# Antibody variants against an acidic face of acyl carrier protein

Let us begin with an aspartate. It sat in a loop of our target, a Bacillota acyl carrier protein, just ahead of a helix that mixed acidic side chains with greasy ones. What kind of antibody surface would suit such a neighbourhood?

Here is the target: MEELVIKNLMEQLELSRDEITPDSRFVEDFSMDSLDMVEMLIDLEKQTGIKIPNEEIKDIRTVGELVRYLEAKKG

And here is the starting antibody Fv: VH: EVTLKESGPALVKPTQTLTLTCTFSGFSLSRKIASAGWIRQPPGKALEWLANIYLLGFTAYNPSLKNRLTISKDTSKNQVVLTMTNMDPVDTATYYCARRLRRAFAVWGQGTMVTVSS VL: DIQMTQSPSSLSASVGDRVTITCLASEDINGQLAWYQQKPGKAPKLLIYAADRLASGVPSRFSGSGSGTDYTLTISSLQPEDFATYYCQQGGDLPYTFGGGTKVEIK

Every structure and outcome was computed rather than measured, with each mutation judged from its predicted interface. Numbering ran sequentially along each chain, without an antibody scheme. I will call antibody residues heavy or light; all others belong to the target.

Our aspartate was Asp33, and at the start heavy Tyr54 hydrogen-bonded to it. The rest of CDR-H2 lay mainly along the helix bearing Leu35 and Glu39, while CDR-H3 arginines reached Glu14, Asp36 and the loop around Ser31. Each mutant was made from, and compared with, the best design so far.

## Heavy A60V

With heavy A60V, predicted binding was stronger. The alanine, in CDR-H2, had no lasting contact, whereas valine just reached Leu35. A little more hydrophobic surface beside that leucine may have helped, and the mutation was kept.

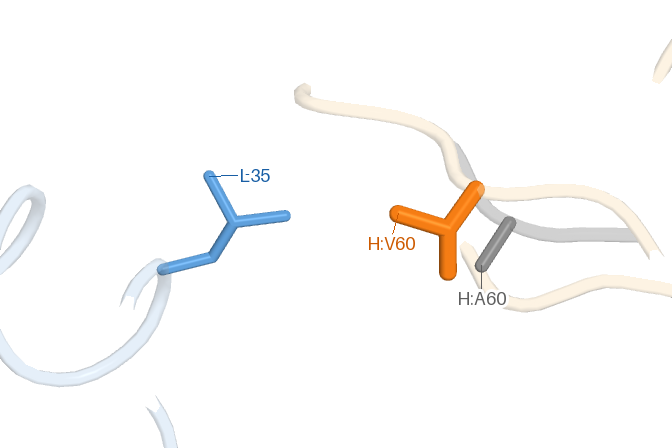
Heavy A60V is shown by Leu35, with the old side chain gray, the new one orange and the target blue. Each close-up shows one of several predicted models, with close polar atoms joined by dashes; the discussion ignores those that don't recur across predictions.

## Heavy R103G

Heavy R103G ranked about the same and was not kept. This CDR-H3 arginine had hydrogen-bonded to the backbone of Ser31 and Met32 and rested against Ser31 and Asp33. Glycine only grazed Ser31, while heavy Tyr54 gained contact with Asp36. Those hydrogen bonds were apparently dispensable.

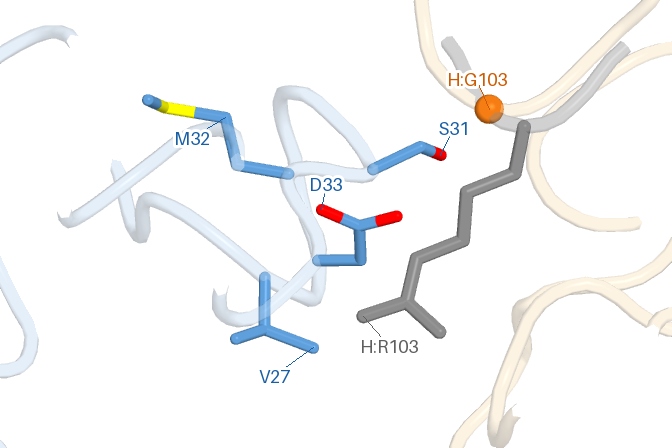
Heavy R103G is shown with Val27, Ser31, Met32 and Asp33.

## Heavy R103H

Computed binding went down sharply with heavy R103H. Histidine still lay against Ser31 and Asp33 without the backbone hydrogen bonds, and heavy Arg102 gained contacts with Phe30 and Ser31. Since glycine had shed the same bonds harmlessly, I suspect the ring fitted this loop poorly.

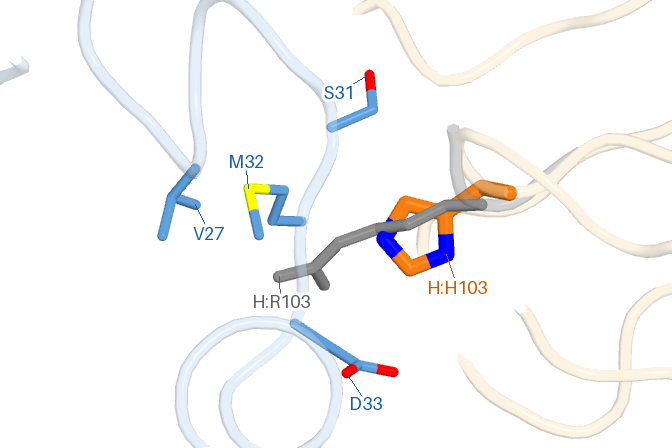
Heavy R103H appears beside Val27, Ser31, Met32 and Asp33.

## Heavy F58K/R103Q

The double mutant heavy F58K/R103Q ranked far lower. Heavy Phe58, in CDR-H2, had covered Leu35, Val38, Glu39 and Ile42; lysine retained only Glu39, adding a backbone hydrogen bond. Glutamine at heavy 103 merely leaned on Ser31. Uncovering the hydrophobic patch was a plausible cost, but neither mutation was tried alone.

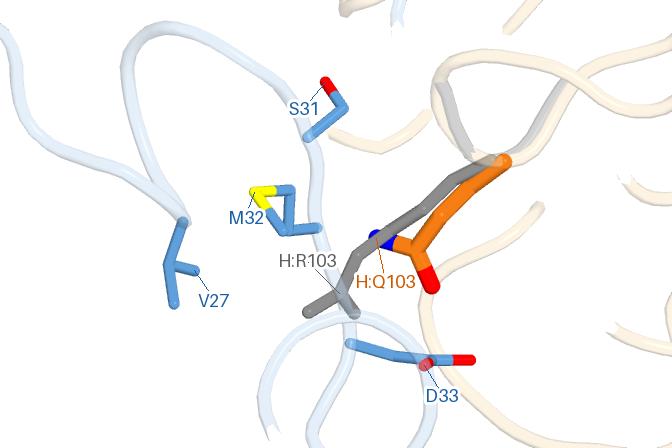
Heavy R103Q is drawn with Val27, Ser31, Met32 and Asp33.

## Heavy R103F

Predicted affinity was much lower for heavy R103F. Phenylalanine touched Ser31 but gave up Asp33 and the backbone hydrogen bonds. Heavy Ile33 now met Gln12, and heavy Arg102 settled against Phe30 and Ser31, as it had with histidine. Perhaps either ring disturbed the seating of CDR-H3. The arginine stayed.

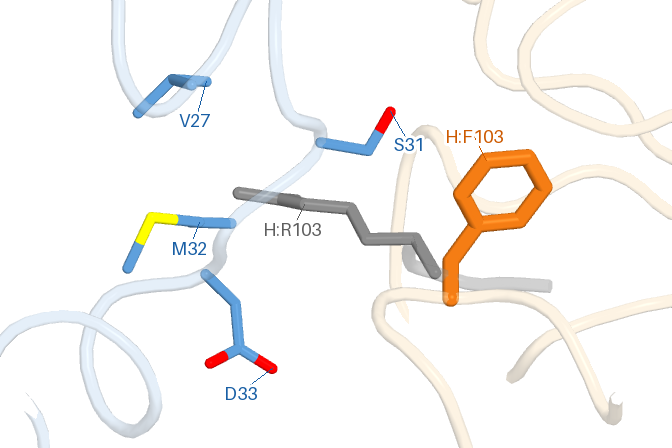
Heavy R103F is seen with Val27, Ser31, Met32 and Asp33.

## Heavy A106P

Heavy A106P ranked higher and was carried forward. Neither alanine nor proline at this CDR-H3 position held any steady contact with the target, so contacts offered no explanation. Proline restricts the backbone, and it may have steadied the loop.

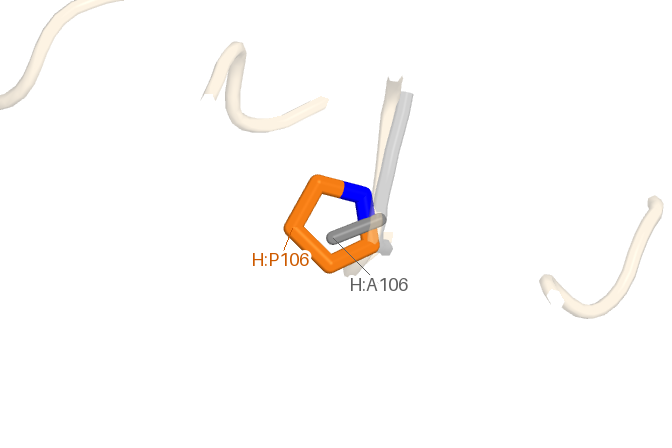
Heavy A106P is shown with no target residue near enough to draw.

## Heavy Y54R

Heavy Y54R made predicted binding far weaker and was dropped. The tyrosine had hydrogen-bonded to Asp33 while lying against Asp33, Leu35 and Glu39. Arginine could not be placed reliably. You might expect a positive charge to suit these acids, but the position seemed to need a broad aromatic face.

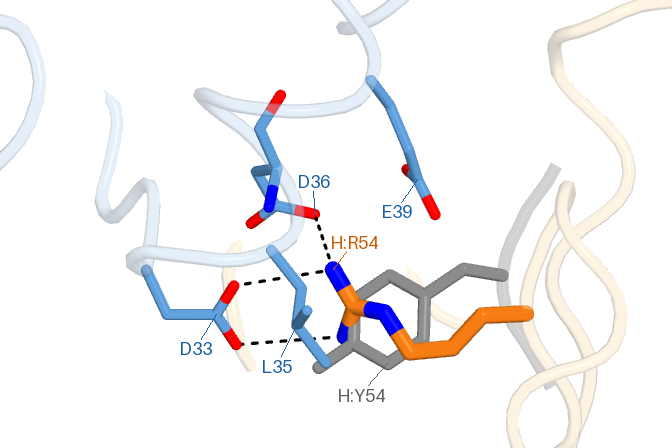
Heavy Y54R appears with Asp33, Leu35, Asp36 and Glu39.

## Light Y96P

For light Y96P, in CDR-L3, computed binding fell steeply. The tyrosine had only brushed Asp33, and proline made no stable contact. Notice, though, that light Arg53 lost its packing and salt bridge with Asp29. The tyrosine, which stayed, may have helped position the light chain.

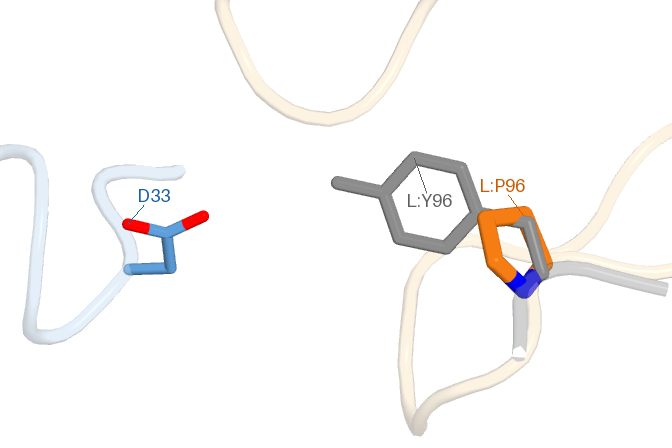
Light Y96P is shown beside Asp33.

## Heavy R102S

Heavy R102S ranked lower and was set aside. This CDR-H3 arginine had hydrogen-bonded to the backbone of Leu13 and Glu14 and touched Leu15. Serine instead bonded to the Phe30 backbone and contacted Ser31. Such a small side chain possibly left the space between these target segments underfilled.

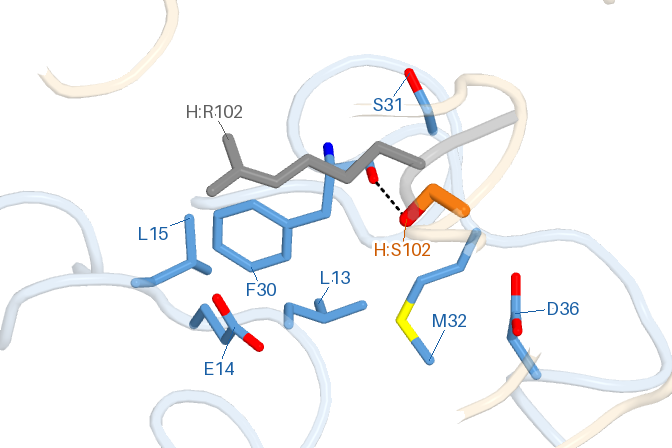
Heavy R102S is drawn among Leu13, Glu14, Leu15, Phe30 and Ser31.

## Heavy G57H

Predicted affinity hardly moved with heavy G57H, in CDR-H2. Glycine and histidine alike only skimmed Glu39, although heavy Lys32 gained contact with Glu11. The added ring seemed to find nothing to do, and glycine remained.

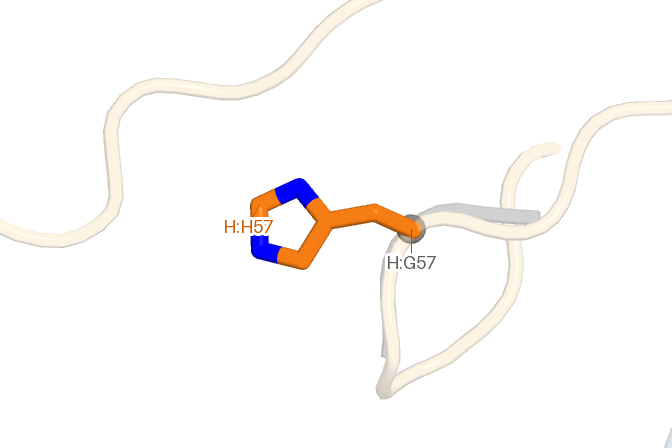
Heavy G57H appears with no target residue close enough to draw.

## Heavy R31K/L55R

Computed binding went up with heavy R31K/L55R, and both mutations were kept. In CDR-H1, heavy Arg31 had no steady partner, and lysine just grazed Glu11. In CDR-H2, heavy Arg55 preserved the leucine's backbone hydrogen bond to Glu39 and added a salt bridge to Asp43. That charge pair was a tempting explanation, but no mutant separated the two changes.

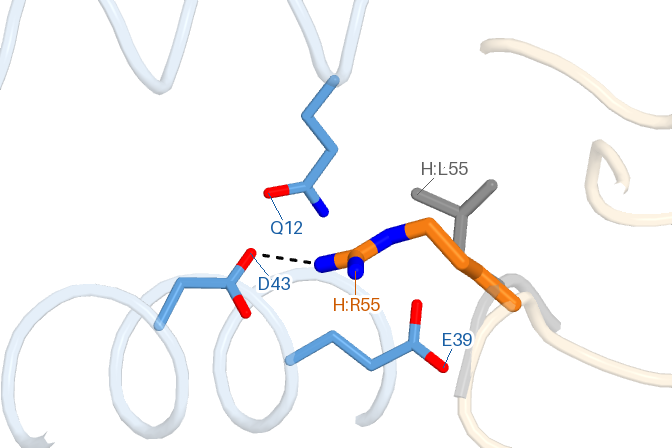
Heavy L55R is shown with Gln12, Glu39 and Asp43.

## Heavy R102H

Heavy R102H left the ranking essentially unchanged and was not adopted. By now the arginine bonded to the Leu13 backbone and rested on Ser31. Histidine bonded to the Phe30 backbone instead, and heavy Tyr54 lost contact with Glu39. Serine had made a similar switch and ranked lower, so histidine's bulk may have mattered, though the surrounding design had also changed.

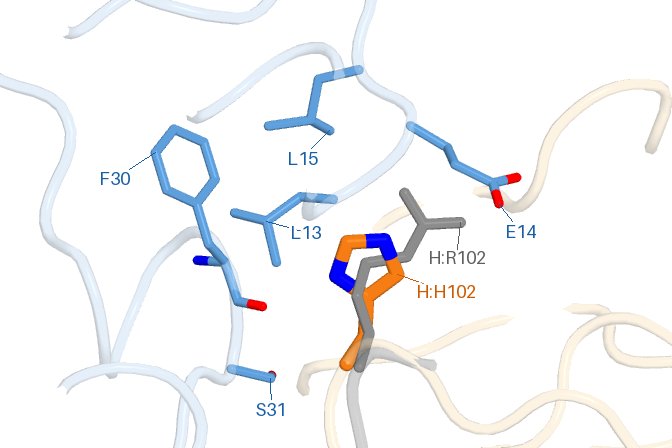
Heavy R102H is seen among Leu13, Glu14, Leu15, Phe30 and Ser31.

## Heavy L56F

With heavy L56F, predicted binding held level. Phenylalanine maintained this CDR-H2 leucine's backbone hydrogen bond to Glu39 and its packing against Glu39 and Ile42, and also reached Asp43. Heavy Arg55 gained a hydrogen bond to Gln12 and packing against Gln12 and Glu39. The extra contact brought no evident benefit, and leucine stayed.

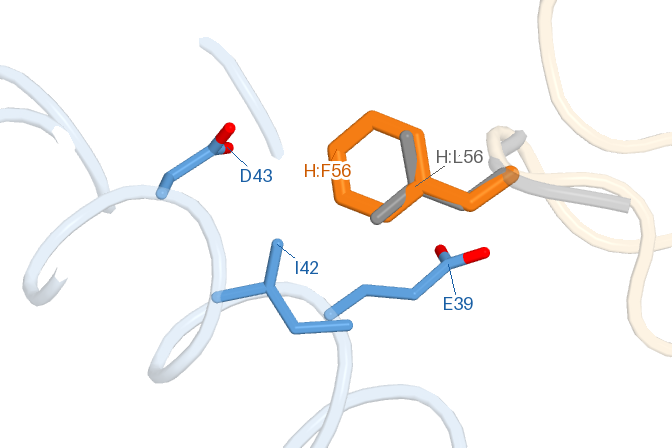
Heavy L56F is drawn with Glu39, Ile42 and Asp43.

## Heavy I33G

Predicted affinity was higher with heavy I33G, which was carried forward. This CDR-H1 isoleucine had no persistent contact, and glycine scarcely met Gln12. But consider the neighbours: heavy Lys31 gained a salt bridge to Glu14, and heavy Lys32 gained one to Asp43 while settling against Glu11. Heavy Tyr54 lost its Glu39 contact. Glycine may have given the loop room or flexibility to present its lysines.

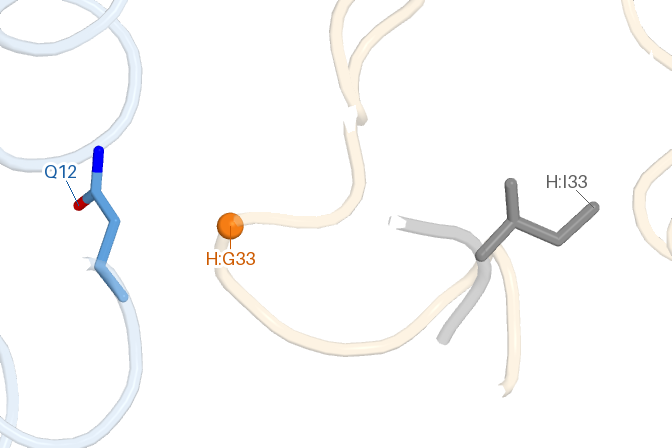
Heavy I33G is shown near Gln12, with the old binder laid onto the new pose.

## Heavy R103K

Heavy R103K ranked about level with the best design so far, so arginine remained. Lysine lay against Ser31 and Asp33 without the backbone hydrogen bonds, and heavy Arg102 traded packing against Ser31 for Leu13. As with glycine, those bonds looked optional; a flexible, positive side chain apparently fitted where rings had not.

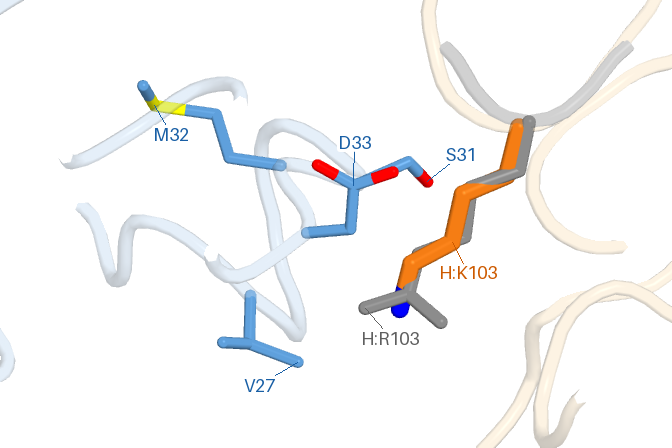
Heavy R103K appears with Val27, Ser31, Met32 and Asp33.

## Heavy Y54W

Computed binding was much the same for heavy Y54W, which was not kept. Tryptophan still covered Asp33 and Leu35, added Glu39, and hydrogen-bonded to Asp36 in place of Asp33. Set beside the arginine result, this suggested a preference for an aromatic ring carrying a hydrogen-bond donor.

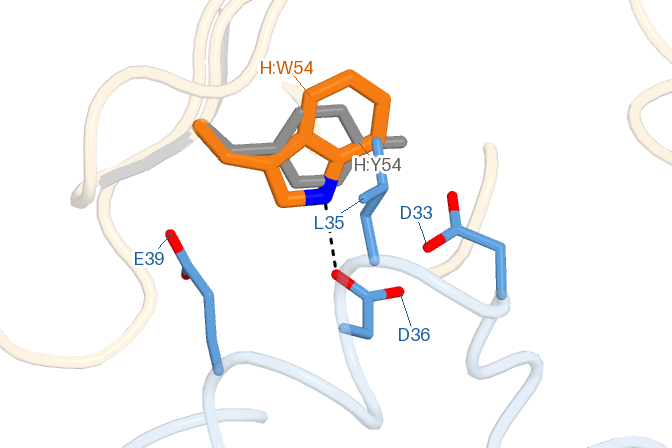
Heavy Y54W is seen with Asp33, Leu35, Asp36 and Glu39.

## Heavy F27L

Heavy F27L made little difference to predicted affinity. The CDR-H1 phenylalanine had faintly touched Glu14, and leucine had no regular partner. Heavy Lys32 gained a salt bridge to Glu11, while heavy Lys31 lost its bridge to Glu14 and heavy Arg102 left Ser31. These shifts may have cancelled out, and phenylalanine stayed.

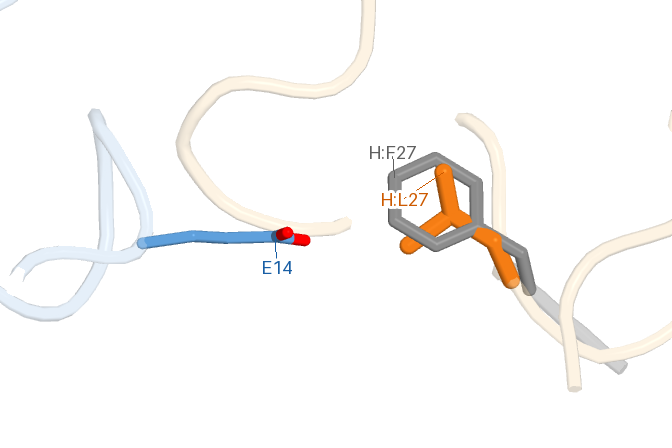
Heavy F27L is shown near Glu14.

## Heavy R31K/I33G/L55R/A60V/A106P

That brings us to the best design overall, which carried heavy R31K/I33G/L55R/A60V/A106P. It ranked far higher than the start, and its interface was predicted with confidence.

Here is its sequence: VH: EVTLKESGPALVKPTQTLTLTCTFSGFSLSKKGASAGWIRQPPGKALEWLANIYRLGFTVYNPSLKNRLTISKDTSKNQVVLTMTNMDPVDTATYYCARRLRRAFPVWGQGTMVTVSS VL: DIQMTQSPSSLSASVGDRVTITCLASEDINGQLAWYQQKPGKAPKLLIYAADRLASGVPSRFSGSGSGTDYTLTISSLQPEDFATYYCQQGGDLPYTFGGGTKVEIK

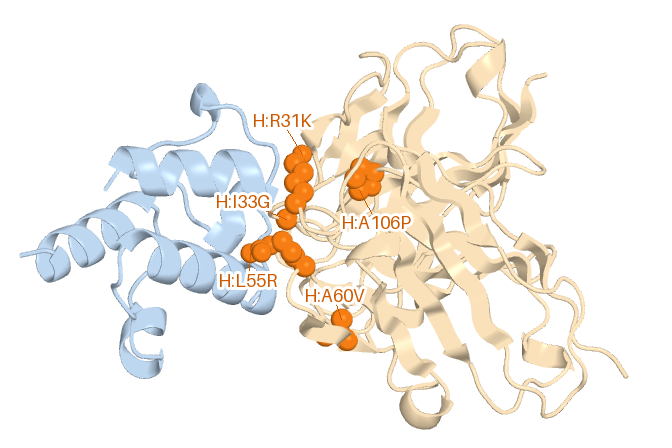
The whole final complex is shown with the target pale blue, the binder pale orange and side chains differing from the start as orange spheres.

So what did this target want? The predictions favored aromatic and hydrophobic residues along its helix: tyrosine or tryptophan at heavy 54 over Asp33 and Leu35, leucine or phenylalanine at heavy 56 by Ile42, and probably phenylalanine at heavy 58 over Leu35 and Val38.

Around that core, the favored design offered positive charge, with heavy Lys31 and heavy Arg99 facing Glu14, heavy Lys32 and heavy Arg55 facing Asp43, and heavy Arg100 facing Asp33 and Asp36. Heavy 102 accepted arginine or histidine, and heavy 103 accepted arginine, lysine or glycine. The predictions also favored residues with little or no direct contact: heavy Gly33, heavy Val60, heavy Pro106 and light Tyr96.

They disfavored histidine or phenylalanine at heavy 103, serine at heavy 102, proline at light 96, the heavy F58K/R103Q pair, and arginine at heavy 54. Even on so acidic a target, they favored placing positive charge around the aromatic contacts while leaving those contacts intact.